A binder for this site on a protein adenylyltransferase had to cover hydrophobic helices while accommodating the polar backbone and charged side chains of a neighboring strand and loop. All structures were computed, and every statement about binding is a prediction drawn from a modeled interface rather than a measurement.

Target sequence: MMNMELEEIRRKLVELKPVMKGEFKVKTIGLFGSYIKGQEKEKSDLDILVEFEEPISLLKFIALENYLSDSLGVKVDLVEKSALKPRIGKHILKEVVNV

Starting nanobody sequence: EVQLVESGGGLVQPGGSLTLSCAASGSIRRVLNAAWYRQAPGKKRELVAEITSSGSTVYMDSVKGRFTISRDNAKNSVYLQMNSLRAEDTAVYYCAALISLPYGIRKAHWGQGTLVTVSS

The predicted pose of the binder on its target:
């Protein structure tokens, strides 16, 4: 069950990539958190890590989060990876499944 | 845990002024871009003003010249000065901000809202 749900989400994200790249300038996108660790509950948020080609406005960031939530049918918790991130952030990157 | 706390809402007469404040608290590195949104009864939430980390601003047309968004980075705070208030400005006002968190991540946060009522 969980593997099928995650695979469906990943497939949908691949289908959404053109919009994410074109309208939102998304460079990379990945899944992490409870869904990847098999720890999601019925109302768990879907944790998505993004990197952008260029700085994004708050309005656009919120719009992307809502777009993903609506498109995937689950509440998305959108997190941006900073270009100037500390090395400590690498443990999160080890848990990310790229799409 | 990060919180955005709005204050400064209330009842005011047409033509009056209010200053809204929004303070970010918790384990944050800094407030990046921030904005004020508002939602009137029966209407969709709409952007009122946005301010970037460098201080550039954008306003919706109906508030230009009357409202001023500003920020104080030392206090992790964002402000909305509202002058020449009109009945149509009656709404719940929400602060939103893109917050830089420890370990190089950024996330959008919302405040709980503060009610502004403009009534004669």

Residues were numbered sequentially, without an antibody scheme. The nanobody's CDR3 ran along the target strand carrying D77, V79 and E80, while framework residues Y37 and W110 rested on target helix residue I62. Each candidate was made from, and compared with, the best sequence so far, termed the working design.

The K107D variant's predicted binding fell far short of the working design's. In CDR3, K107 had formed a salt bridge with target D77, so aspartate probably turned attraction into repulsion, although the complex could not be modeled reliably.

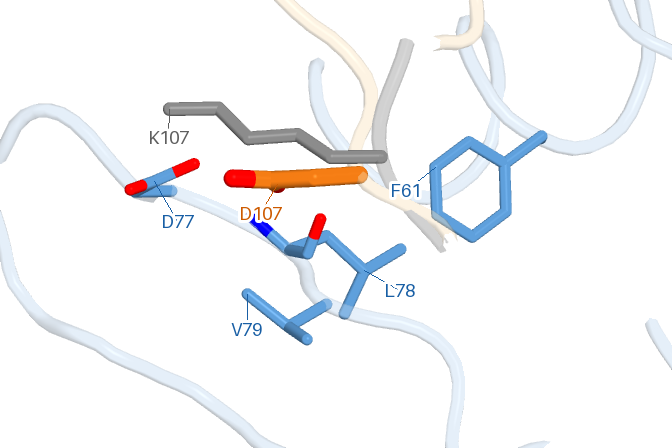
K107D is shown near target D77 and V79, with the old side chain gray, the new one orange and target residues blue. Each close-up shows one of several predicted models, with close polar atoms joined by dashes; the description keeps to bonds found in a majority of the models.

The binder bearing S53P, L98R and Y103D was predicted to engage less tightly than the working design. S53 in CDR2 had lacked a steady partner, whereas L98 and Y103 in CDR3 had lain against target F61 and I88, respectively. Charge beside F61 may have been costly, but the binder's placement was uncertain and no substitution was isolated.

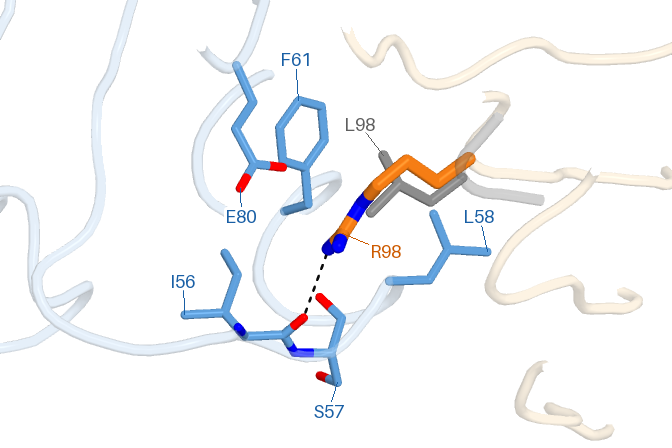
L98R is shown near target L58, F61 and E80.

With G104T in place, predicted binding fell. The backbone of G104 in CDR3 had hydrogen-bonded to that of target S82. Threonine may have restricted this particular loop arrangement, though no dependable structure was available to check.

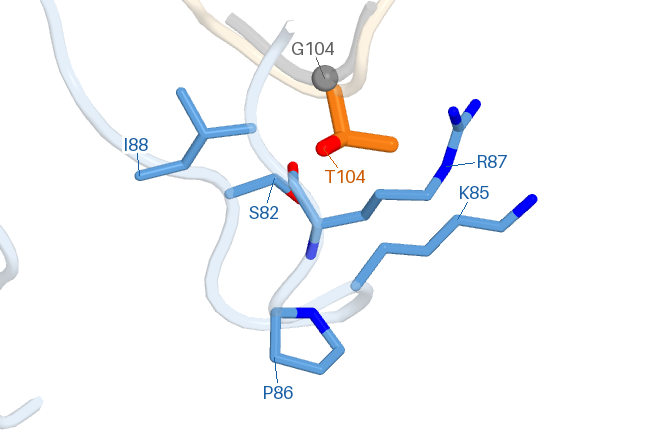
G104T is shown near target S82, K85 and I88.

The L98I variant underperformed the working design in modeled binding, and its position on the target was unresolved. Isoleucine branches closer to the backbone than leucine, suggesting that the fit against target F61 depended on shape as well as hydrophobicity.

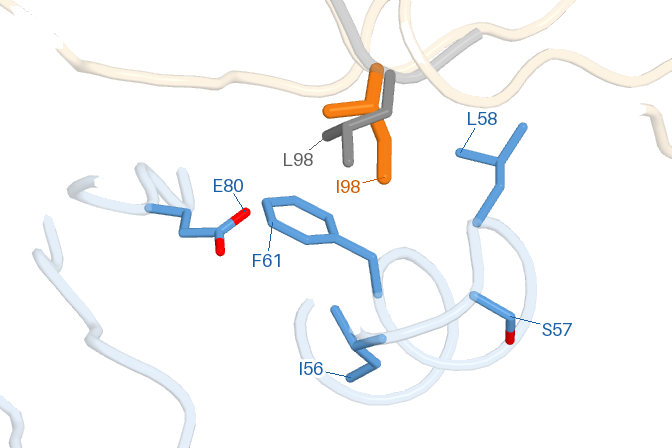
L98I is shown near target L58 and F61.

The binder bearing L98W and I105K was expected to engage far less tightly than the working design. Tryptophan may have crowded target F61, while lysine brought charge to where I105 had met hydrophobic target V79. No reliable complex emerged, and their effects could not be separated.

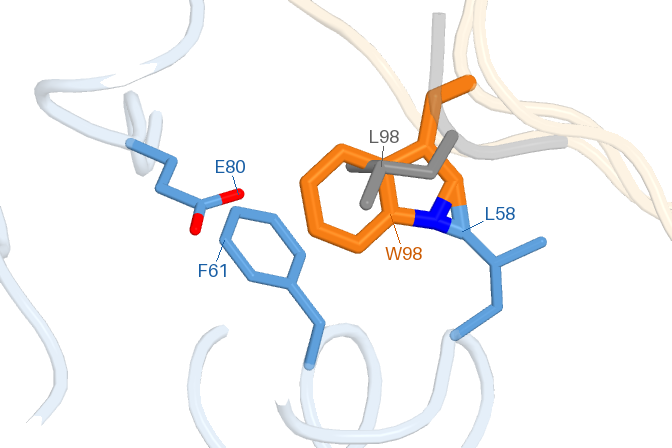
L98W is shown near target L58, F61 and E80.

With S100E and Y103D in CDR3, predicted binding rose. E100, like the serine, had no consistent partner, while D103 exchanged tyrosine's packing against target I88 for a main-chain hydrogen bond with target G89. Binder E50 also gained packing against target L58 and a hydrogen bond to the backbone of target L59, suggesting improved seating. Both substitutions were carried forward.

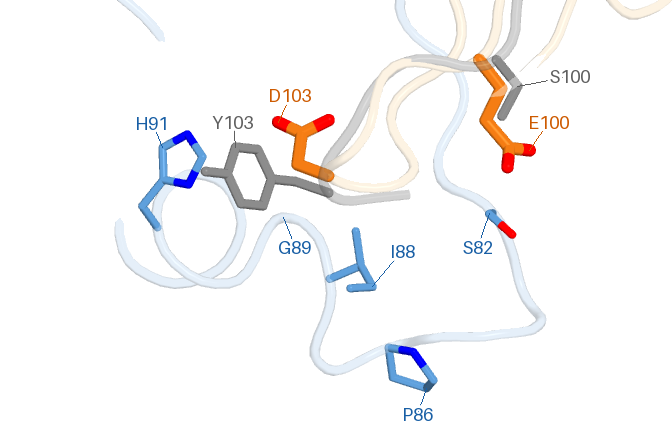
Y103D and S100E are shown with target S82, I88 and G89.

The I105L variant outperformed the working design in predicted binding. Isoleucine had contacted target V79 and I92; leucine kept both and also reached target K81 and I88. Its shape probably filled the space between strand and helix better, and it joined the working design.

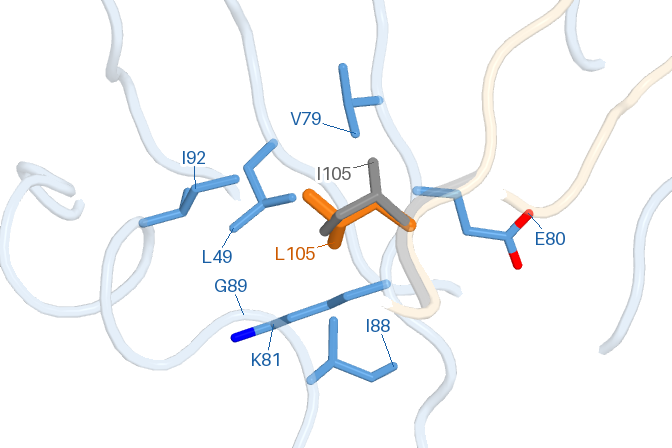
I105L is shown among target V79, K81, I88 and I92.

The binder bearing D103N was predicted to engage about as tightly as the working design. By now D103 only grazed target I88, G89 and I92, and asparagine did likewise, suggesting that the charge mattered little. D103 was retained.

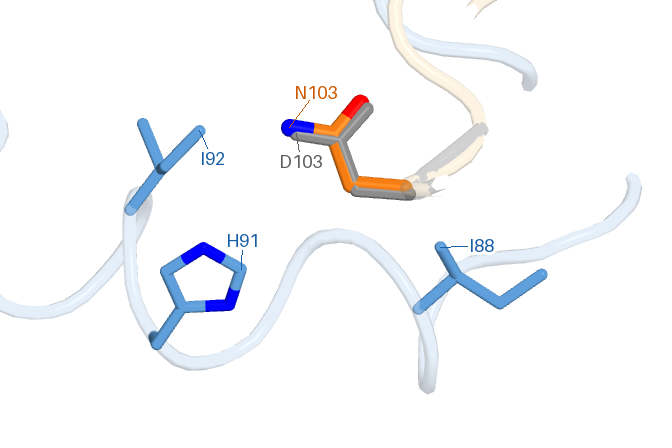
D103N is shown near target I88, H91 and I92.

With R29T in CDR1, modeled binding stayed level. R29 had sat near the similarly positive target K85, whereas threonine made no lasting contact. Removing that possible repulsion brought no clear benefit, and R29 remained.

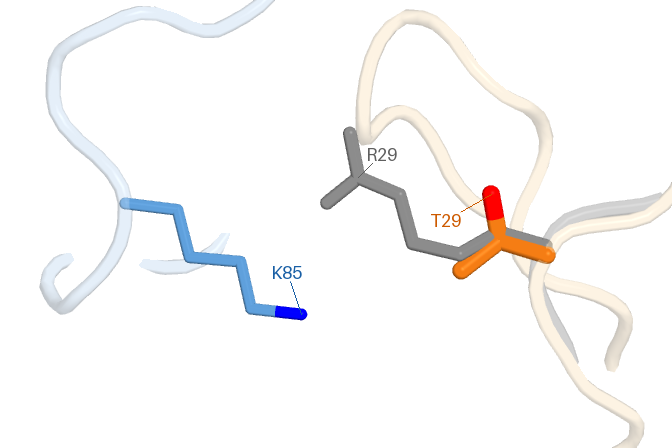
R29T is shown with target K85.

The variant combining R29Y, L98D and E100N greatly underperformed the working design in predicted binding and could not be placed with confidence. Besides removing the arginine near target K85, it put an acid where leucine had met target F61 and eliminated a salt bridge that E100 had by then formed with K85. Either of the latter changes could plausibly have contributed.

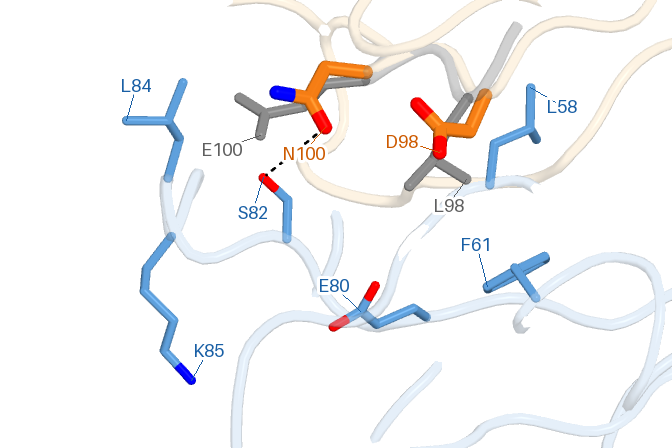
L98D and E100N are shown near target F61, E80 and K85.

The binder bearing A97M and G104T in CDR3 was expected to engage about as tightly as the working design. Residue 97 only brushed target L58 before and after, and T104 added faint contacts with target S82 and K85 to glycine's with E80 and I88. G104 no longer made its earlier backbone hydrogen bond, which may explain why threonine was tolerated here. Neither substitution was kept.

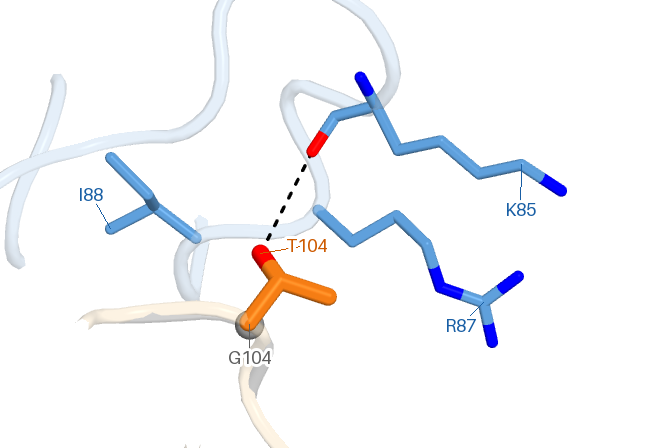
G104T is shown near target K85, R87 and I88.

With R29Q and A34M in CDR1 and L101Y in CDR3, predicted binding rose. Q29 removed the positive charge near target K85, but T29 had done so without benefit. Residue 34 still only skimmed target L58, residue 101 remained without a steady partner, and binder Y37 lost its packing against target L59. The contacts did not explain the gain, and all three substitutions were carried forward.

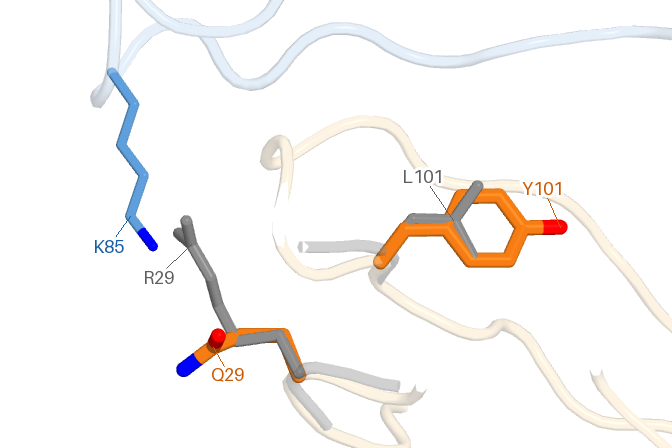
R29Q and L101Y are shown with target K85.

The variant carrying N33S, D103W and R106K underperformed the working design in computed binding. S33 in CDR1 and W103 turned glancing contacts into packing against target L58 and I88, respectively, and K106 preserved arginine's salt bridge and backbone hydrogen bond with target E80. However, binder E100 lost its salt bridge to target K85, which may have outweighed the added packing.

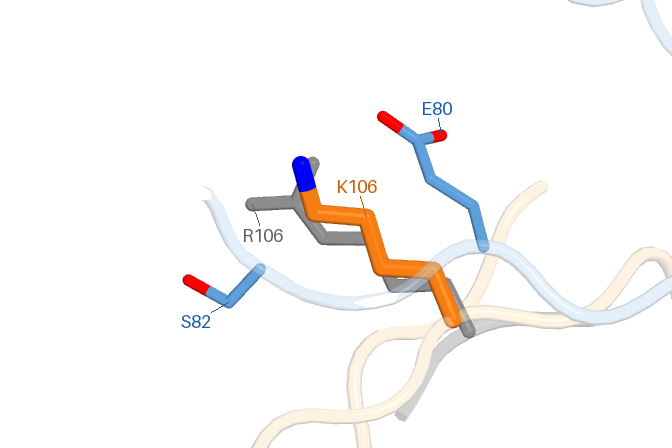
R106K is shown near target E80 and S82.

The binder bearing L98I and D103F was predicted to engage less tightly than the working design. I98 still met target F61 and, along with binder A35, gained contact with target L58, while F103 remained peripheral near target I88. The bridge from binder E100 to target K85 again disappeared. That loss may have contributed, as may L98I, which had been unfavorable alone.

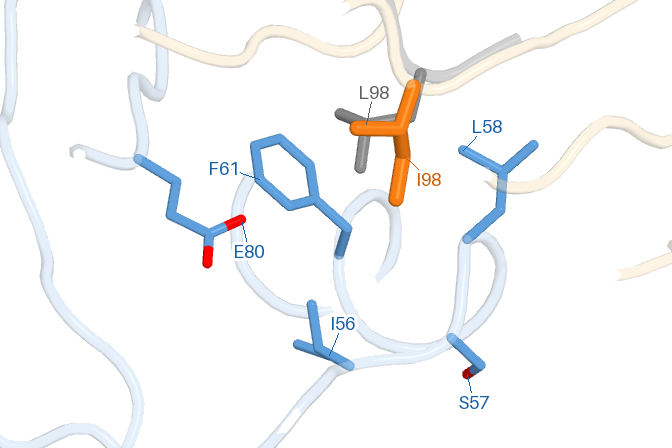
L98I is shown near target S57, L58 and F61.

With E50F in CDR2 and A108L in CDR3, predicted binding fell sharply. F50 lay against target L58 and L59 but could not replace glutamate's hydrogen bonds to their backbone. L108 reached target I62 as well as F61, and binder N33 settled against target L58. The added packing probably failed to offset the lost hydrogen bonds, although crowding by L108 could not be excluded.

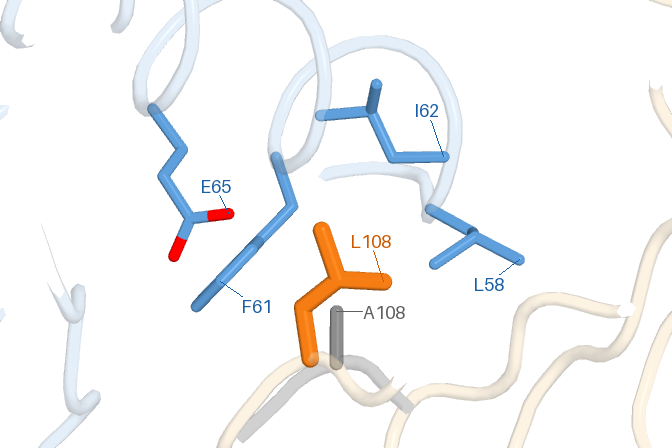
A108L is shown near target F61, I62 and E65.

The variant with N33S and L98G fell far below the working design in predicted binding. The binder adopted a different orientation, with S33 against target L58 and G98 only skirting target L59 and I62. Losing leucine's contact with target F61 probably removed an anchor, though neither substitution was tested alone.

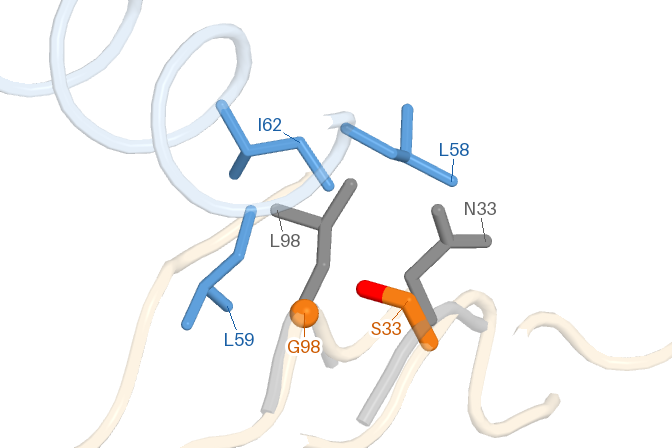
N33S and L98G are shown near target L58, L59 and I62, with the old binder overlaid on the new pose.

The best design overall carried R29Q, A34M, S100E, L101Y, Y103D and I105L. Its interface was modeled with confidence, and its predicted binding ranked far above that of the starting nanobody.

Final sequence: EVQLVESGGGLVQPGGSLTLSCAASGSIQRVLNMAWYRQAPGKKRELVAEITSSGSTVYMDSVKGRFTISRDNAKNSVYLQMNSLRAEDTAVYYCAALIEYPDGLRKAHWGQGTLVTVSS

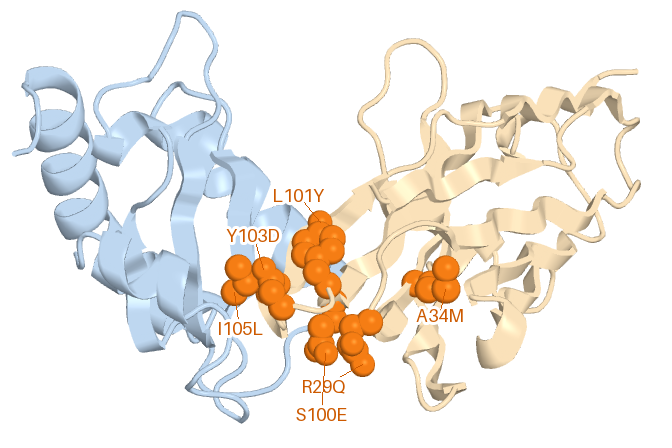
The whole final complex is shown with the target pale blue, the binder pale orange and side chains that differ from the start as orange spheres.

Overall, the predictions favored well-fitted hydrophobic side chains flanked by complementary polar groups. Leucine was preferred at binder position 98, against target F61, and at 105, against target V79, K81 and I92; even isoleucine ranked lower at both. Binder Y37, L47, A108 and W110 completed the cover over target L59, F61 and I62. The favored polar arrangement placed binder E50 against the backbone of target L58 and L59, and paired binder K107, R106 and E100 with target D77, E80 and K85, respectively, with R106 also bonding to the strand's backbone.

The predictions disfavored charge reversal at binder position 107 and every candidate that replaced L98. Combinations that put lysine at 105, an aromatic residue in place of D103, or phenylalanine at 50 with leucine at 108 also ranked lower, although individual blame remained uncertain. Extra hydrophobic contact was not favored when it came at the expense of the E50 hydrogen bonds or the E100 salt bridge.